Engineer: What is the target, and where is the site?

Analyst: It is a group-specific protein from Bacillaceae, possibly just one domain. The site spans strands, helices and loops, mixing hydrophobic and acidic residues. All structures and outcomes here are computed, not measured.

Engineer: The target sequence is: MRFDEQPVTVDENVNVFAAIPEDGTVIGTATQEELQMAQELECRHLAHMRLMDSNIQIQGASYKELLQEYLEFETKSAEFWKAIYKRLDVPWEWILRIDLAHGYIYVINPFDDEVID

The starting antibody Fv is: VH: DVQLQESGPSLVKPSQTLSLTCSVTGDSIARGSWSWIRKFPGNRLEYMGYVNERGKARYNPSLKSRISITRDTSKNQYYLDLNSVTTEDTATYYCANGPLDYWGQGTLVTVSA VL: DIVLTQSPATLSVTPGNSVSLSCRASQSVNKLLHWYQQKSHESPRLLIKFASESVSGIPSRFSGSGSGTDFTLSINSVETEDFGMYFCQQSIRQPYTFGGGTKLEIK

Computed backbone of the complex, before any changes:
């Protein structure tokens, strides 16, 4: 999942990641609507991260509103990715990303030798 | 739009090194992966390998130790070197991007004494 | 390596008729199966990506279906410009592999 969630590591007798394609394998193309939503969500995520990195102190009532906006973002992001996994009909074990410049949906494979670079 | 063009010799003698250049326009080879494919007489296509955005190459095991794929991002070019060629390496060689949706025009390389 | 078996090897058709080309994989490729057309003295041209996704600039008479190991390219109302070689290609596992091709020719 996009939210820093990592696949559950299982013991050596159950290698759920053996079927994951090579790191960076393109598995689909984002629709125009999906790409627009991904760009919007990325923009909102970056804005939240910049606020967290700043020295600006947030007042209590404004903090509650900001937290509510962040929770809405997390919910929309989860729904967005759930819809993509369903549309592409791919296993939950595959960690997906979107190349916002080209619209490619691709796999991250943490067990591929390429990732160790 | 992305365009790829192969260049290099059309005739190579057995045991020599086949060297080809792919010139890319409309995109930077510093991003994404860039591939070499060849087509033998008889319409058999073989994926040879690629170089990725970090400059690391991966090769078809059938070509192990004979093949080298490198790049020069300042010239926006990437290269194929195939060592110790035989007549069985006679083919049309294509460059293509990683997903194989943009292909060069192809260049016929004949290996003959 | 994943073997892609295309059938038939040659398909003769009268223009205006519809045809289907088969590609079977030796193991599951999910939907990571692509179709190319190659005419004499030309480079391969991508027709269908990811089993069934349309490609910009490709006539709508080309369509693809399938998942896993069985895939079909359909050409509705074949035109004279469609004659040539057709290849399937998988991208789920390196090295990428191609099918042996189907030659589409005029009957």
């Amino acid at each position: 999942m996009r939210f820093d969630e990592q696949p559950v590591t299982v013991d050596e007798n159950v290698n759920v990641f053996a079927a994951i394609p090579e790191d960076g394998t393109v598995i689909g193309t984002a629709t125009q609507e999906e790409l627009q939503m991904a760009q919007e969500l990325e923009c909102r995520h970056l804005a939240h991260m910049r606020l967290m990195d700043s020295n600006i102190q947030i007042q209590g009532a404004s903090y509650k509103e900001l937290l509510q906006e962040y929770l809405e973002f997390e919910t929309k992001s989860a729904e967005f990715w759930k819809a993509i996994y369903k549309r592409l009909d791919v296993p939950w074990e595959w960690i997906l990303r979107i190349d916002l410049a080209h619209g490619y949906i691709y796999v991250i494979n943490p067990f591929d030798d390429e990732v160790i670079d | 739009d992305v365009q790829l063009q192969e260049s290099g010799p059309s005739l190579v003698k057995p045991s020599q090194t086949l060297s080809l250049t792919c010139s890319v326009t409309g995109d930077s080879i510093a991003r994404g992966s860039w591939s070499w494919i060849r087509k033998f007489p008889g319409n058999r296509l073989e994926y040879m390998g690629y170089v990725n955005e970090r400059g690391k190459a991966r090769y078809n095991p059938s070509l192990k130790s004979r093949i080298s794929i490198t790049r020069d991002t300042s010239k926006n070019q990437y290269y194929l070197d195939l060592n110790s060629v035989t007549t069985e390496d006679t083919a049309t060689y294509y460059c293509a991007n990683g997903p194989l949706d943009y292909w060069g025009q192809g260049t016929l390389v004949t290996v003959s004494a | 390596d994943i073997v892609l078996t295309q059938s038939p090897a040659t398909l003769s058709v009268t223009p205006g008729n519809s045809v289907s080309l088969s590609c079977r994989a030796s193991q599951s490729v999910n939907k990571l199966l692509h179709w190319y057309q190659q005419k004499s003295h030309e480079s391969p041209r991508l027709l269908i990506k990811f089993a069934s996704e349309s490609v910009s600039g490709i006539p709508s008479r080309f369509s693809g279906s399938g998942s896993g190991t069985d895939f079909t390219l359909s050409i509705n109302s074949v035109e004279t410009e469609d004659f040539g070689m057709y290849f399937c290609q998988q991208s789920i596992r390196q090295p990428y592999t191609f099918g042996g091709g189907t030659k589409l020719e005029i009957k």

Analyst: Numbering is sequential along each chain. Binder residues are marked heavy-chain or light-chain; all others are the target's.

Engineer: What about tyrosine in place of heavy-chain Lys56, which salt-bridges Asp117, and isoleucine in place of heavy-chain Asp101, which grazes Tyr104?

Analyst: The mutant ranks worse than the start. Isoleucine packs against Tyr104, but tyrosine only brushes Glu114, and neighboring bonds to Glu22 and Glu114 disappear. Losing positive charge beside this acidic stretch may contribute.

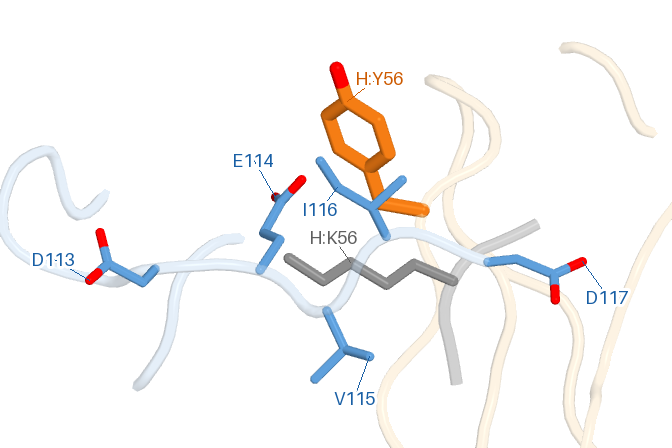
Tyrosine replaces heavy-chain Lys56 near Glu114 and Asp117, with the old side chain gray, the new orange and target residues blue. Dashes in these pictures mark polar contacts in a single prediction; some don't hold up in repeat predictions, and the text doesn't count them.

Engineer: And alanine in place of heavy-chain Asp27, which skims His102?

Analyst: It ranks about level. Alanine makes no lasting contact, suggesting a peripheral position.

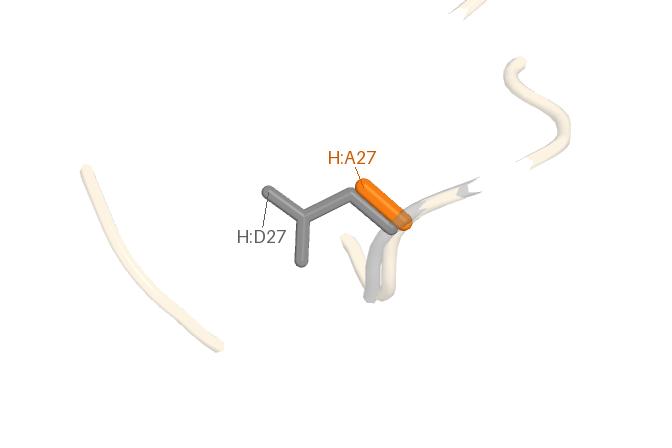
Alanine replaces heavy-chain Asp27, with no target residue close enough to draw.

Engineer: Serine in place of heavy-chain Lys56, the Asp117 partner, with aspartate in place of light-chain Ser91, which grazes Thr25?

Analyst: Predicted binding is weaker. Both new residues scarcely reach the target. The lost salt bridge is again a suspect, though the added acid could also matter.

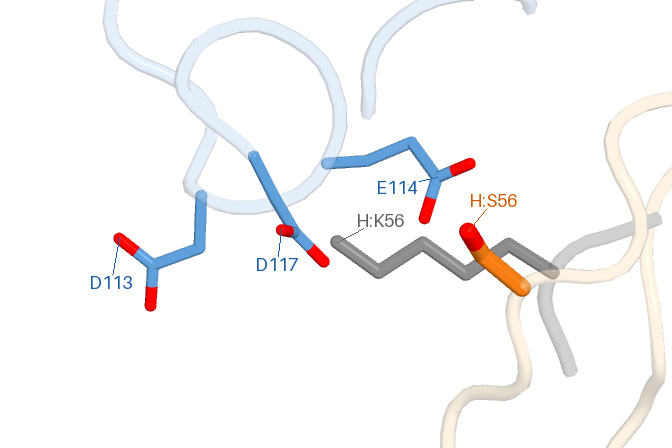
Serine replaces heavy-chain Lys56 near Glu114 and Asp117.

Engineer: Arginine in place of heavy-chain Tyr50, which hydrogen-bonds Glu22, and asparagine in place of heavy-chain Arg58, which salt-bridges Glu114?

Analyst: The predicted effect is neutral. The new arginine takes over the Glu114 bridge, perhaps compensating.

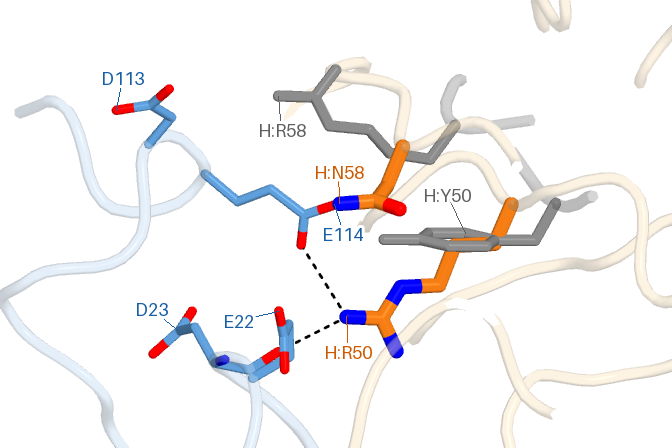
Arginine replaces heavy-chain Tyr50 and asparagine heavy-chain Arg58, near Glu22 and Glu114.

Engineer: Glycine in place of heavy-chain Asp27, by His102, and leucine in place of light-chain Glu53, which lightly touches Gly28, Thr29 and Arg87?

Analyst: This ranks far worse, and no reliable pose emerges. Such faint original contacts don't explain why.

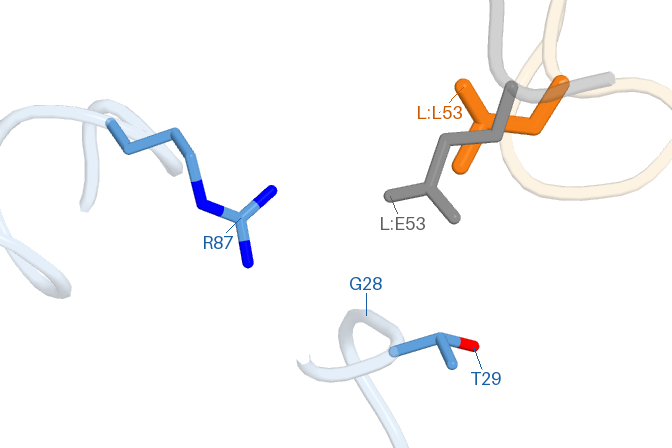
Leucine replaces light-chain Glu53 near Gly28, Thr29 and Arg87.

Engineer: Glutamate in place of heavy-chain Arg58, bridged to Glu114, and glycine in place of heavy-chain Asn97, which brushes Tyr104?

Analyst: The ranking hardly moves. Neither keeps a contact, so that bridge seems dispensable.

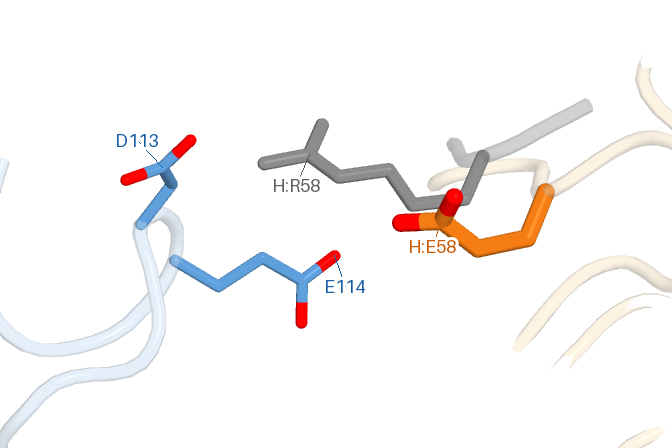
Glutamate replaces heavy-chain Arg58 near Asp113 and Glu114.

Engineer: Tyrosine in place of light-chain Arg93, which skims Ala18, Ala19 and Ile20?

Analyst: Predicted binding is stronger, and this becomes the incumbent. Tyrosine hydrogen-bonds the Ala19 backbone and lies against Ala19 and Pro21. A ring probably suits this nonpolar loop better than a flexible, charged side chain. Other contacts rearrange, with light-chain Asn30 and Lys31 gaining backbone hydrogen bonds.

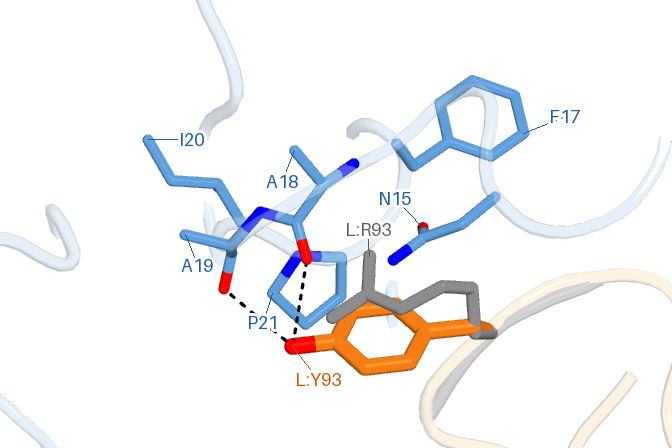
Tyrosine replaces light-chain Arg93 beside Ala19 and Pro21.

Engineer: Aspartate in place of light-chain Asn30, bonded to the Asp89 backbone, and proline in place of light-chain Tyr93, on Ala19 and Pro21?

Analyst: The predicted effect is strongly negative. Both positions lose contact and the pose shifts. Proline lacks tyrosine's reach and hydroxyl, while Asp89 may repel aspartate.

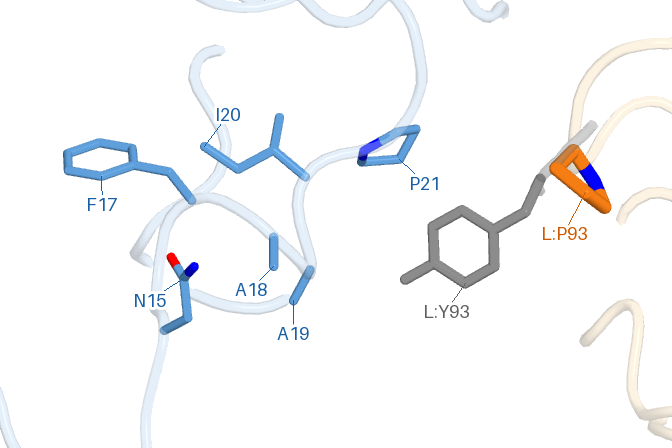
Proline replaces light-chain Tyr93 near Ala19 and Pro21.

Engineer: Lysine in place of heavy-chain Arg54, now bridging Glu114, and tyrosine in place of heavy-chain Arg58, now bridging Glu22 and Asp112?

Analyst: It ranks alongside the incumbent. Those bridges vanish, so they may contribute little, as is common when water competes for charges.

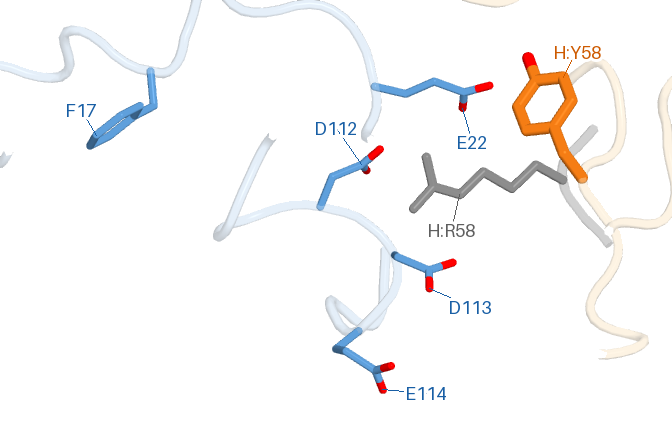
Tyrosine replaces heavy-chain Arg58 near Glu22 and Asp112.

Engineer: Serine in place of heavy-chain Ala57 and leucine in place of heavy-chain Pro99, neither in steady contact in the incumbent?

Analyst: The pair is computed to be favorable and is carried forward. Leucine packs against Val26 and Tyr104, while serine just grazes Asp117. Covering that hydrophobic patch is a plausible reason, though the swaps aren't separated.

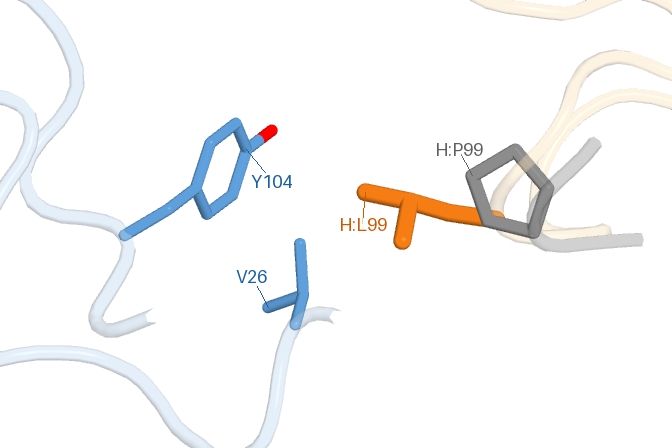
Leucine replaces heavy-chain Pro99 beside Val26 and Tyr104.

Engineer: Tyrosine in place of heavy-chain Ser57, by Asp117, and alanine in place of heavy-chain Arg58, which bridges Glu22 and Asp112?

Analyst: Predicted binding is essentially unchanged. Tyrosine rests on Val115, and heavy-chain Lys56 picks up both bridges, apparently standing in for the arginine.

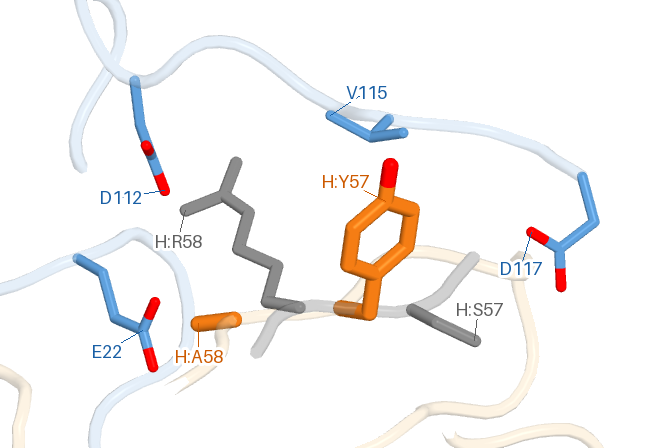
Tyrosine replaces heavy-chain Ser57 and alanine heavy-chain Arg58, near Glu22, Asp112 and Val115.

Engineer: Glycine in place of heavy-chain Ser57, grazing Asp117, and arginine in place of light-chain Lys31, bonded to the Arg87 backbone?

Analyst: This ranks about the same. Glycine loses touch and arginine leans on Leu88; both positions seem tolerant.

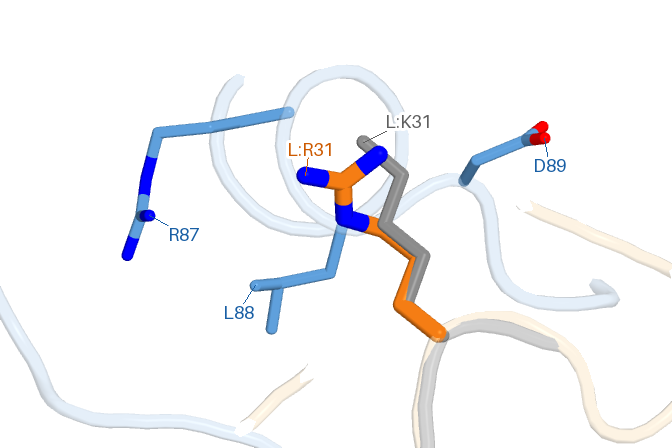
Arginine replaces light-chain Lys31 near Arg87 and Leu88.

Engineer: Glutamine in place of heavy-chain Arg58, paired with Glu22 and Asp112, and aspartate in place of light-chain Asn30, bonded to the Asp89 backbone?

Analyst: Predicted binding is much weaker. Glutamine makes no steady contact, and aspartate puts negative charge beside Asp89. Since other mutants tolerate losing heavy-chain Arg58, repulsion is the likelier cause.

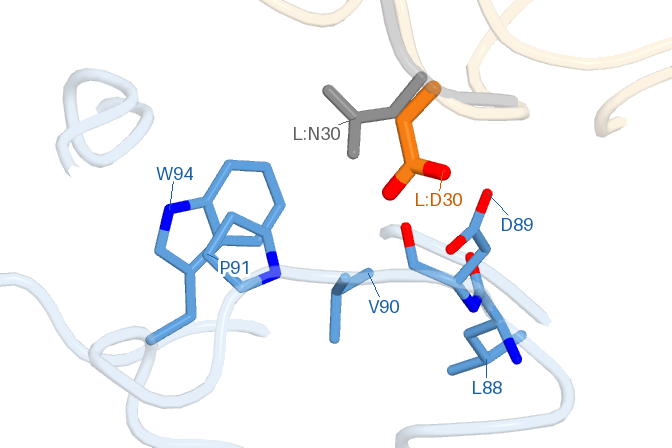
Aspartate replaces light-chain Asn30 beside Asp89.

Engineer: Phenylalanine in place of heavy-chain Leu99, on Val26 and Tyr104, and tryptophan in place of light-chain Phe50, on Val26, Ile27 and Gly28?

Analyst: Together they are computed to be unfavorable. Tryptophan keeps the packing, but phenylalanine disengages, and light-chain hydrogen bonds to Thr29 and Arg87 go. Either larger side chain might fit poorly.

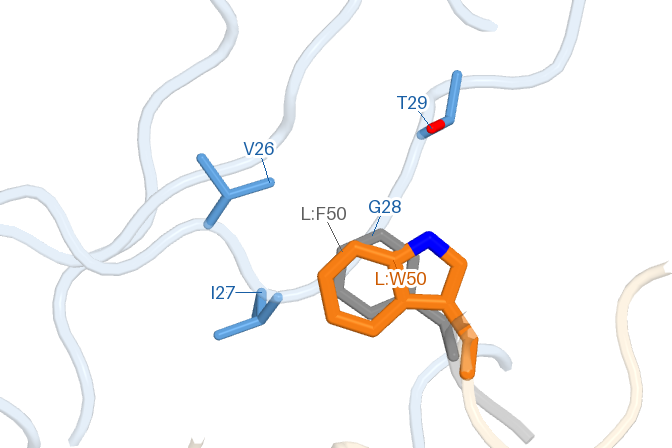
Tryptophan replaces light-chain Phe50 over Val26, Ile27 and Gly28.

Engineer: Proline in place of both heavy-chain Lys56, now against Ile116, and heavy-chain Leu99, on Val26 and Tyr104?

Analyst: The mutant ranks far worse. The first proline loses contact and the second only skims Tyr104. Lost packing and a constrained backbone could both contribute.

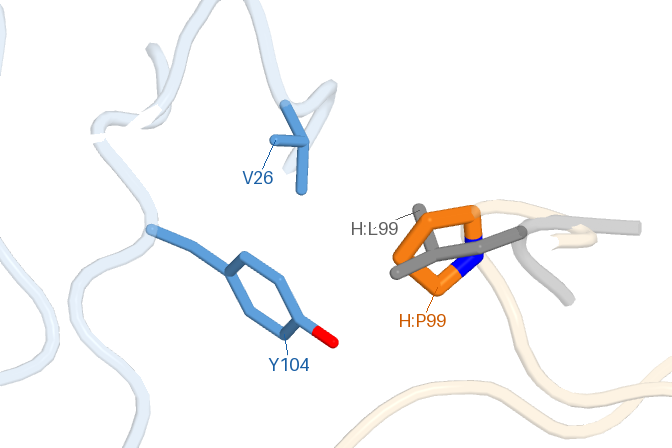
Proline replaces heavy-chain Leu99 near Val26 and Tyr104.

Engineer: Tyrosine in place of light-chain Asn30, bonded to the Asp89 backbone, and proline in place of light-chain Leu32, which packs on Ile27?

Analyst: This ranks better and becomes the incumbent. Tyrosine lies against Val90, Pro91 and Trp94, proline retains Ile27, and heavy-chain Asn52 and Arg54 gain bonds to Glu114. Hydrophobic burial may outweigh the lost light-chain hydrogen bonds, though neither swap alone can be credited.

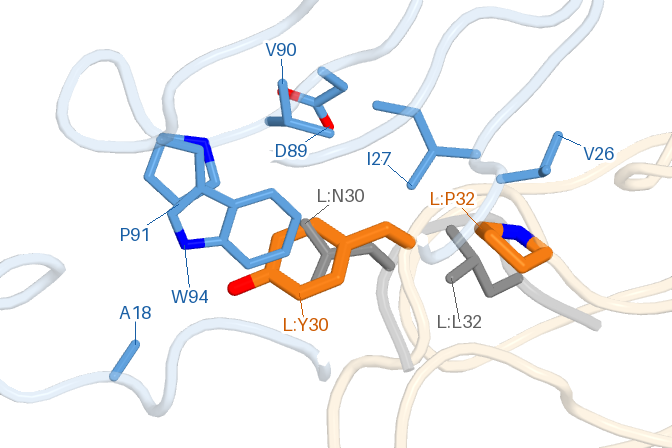
Tyrosine replaces light-chain Asn30 and proline light-chain Leu32, near Ile27, Val90, Pro91 and Trp94.

Engineer: Tyrosine in place of both heavy-chain Asn52, which hydrogen-bonds Glu114, and light-chain Phe50, on Val26, Ile27 and Gly28?

Analyst: The predicted effect is negligible. The heavy-chain tyrosine bonds to the Glu114 backbone as its neighbors lose their hold there. The light-chain one packs as before, so a hydroxyl seems acceptable.

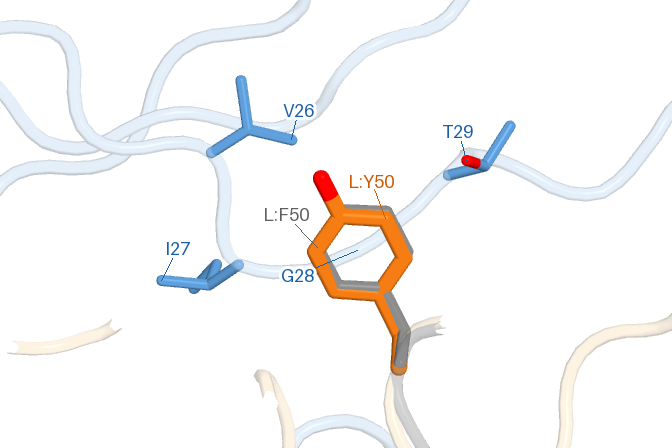
Tyrosine replaces light-chain Phe50 over Val26, Ile27 and Gly28.

Engineer: Which design is best overall?

Analyst: The incumbent, with heavy-chain Ser57 and Leu99 and light-chain Tyr30, Pro32 and Tyr93. It ranks far better than the start, and its interface is confidently predicted. Its sequence is: VH: DVQLQESGPSLVKPSQTLSLTCSVTGDSIARGSWSWIRKFPGNRLEYMGYVNERGKSRYNPSLKSRISITRDTSKNQYYLDLNSVTTEDTATYYCANGLLDYWGQGTLVTVSA VL: DIVLTQSPATLSVTPGNSVSLSCRASQSVYKPLHWYQQKSHESPRLLIKFASESVSGIPSRFSGSGSGTDFTLSINSVETEDFGMYFCQQSIYQPYTFGGGTKLEIK

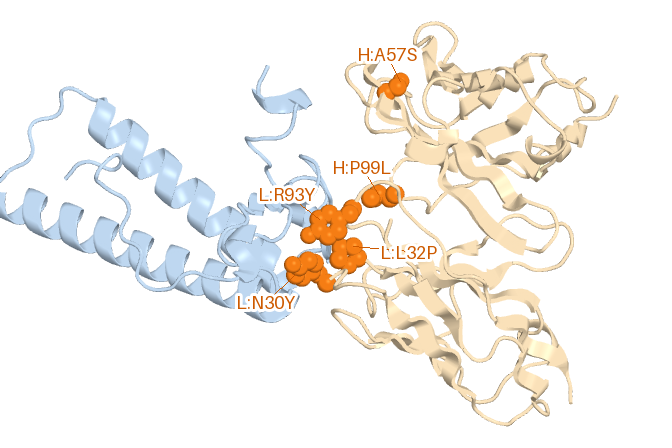
The final complex shows the target pale blue, the binder pale orange and the changed side chains as orange spheres.

Engineer: What does this target want from a binder?

Analyst: The predictions favor covering its hydrophobic patches: light-chain Tyr93 on Ala19 and Pro21, light-chain Tyr30 on Val90, Pro91 and Trp94, and aliphatic heavy-chain Leu99 on Val26 and Tyr104. They suit phenylalanine or tyrosine at light-chain 50, over Val26 to Gly28, with light-chain Pro32 on Ile27 and light-chain Glu53 hydrogen-bonding Thr29.

Polar and basic heavy-chain residues face Glu22, Asp112 and Glu114. Heavy-chain Arg58 appears replaceable, whereas every mutant lacking heavy-chain Lys56 ranks worse.

The predictions disfavor an acid at light-chain 30, next to Asp89. More tentatively, since all come from paired swaps, they argue against proline at light-chain 93 or heavy-chain 56 or 99, leucine at light-chain 53, and enlarging heavy-chain Leu99 and light-chain Phe50 together.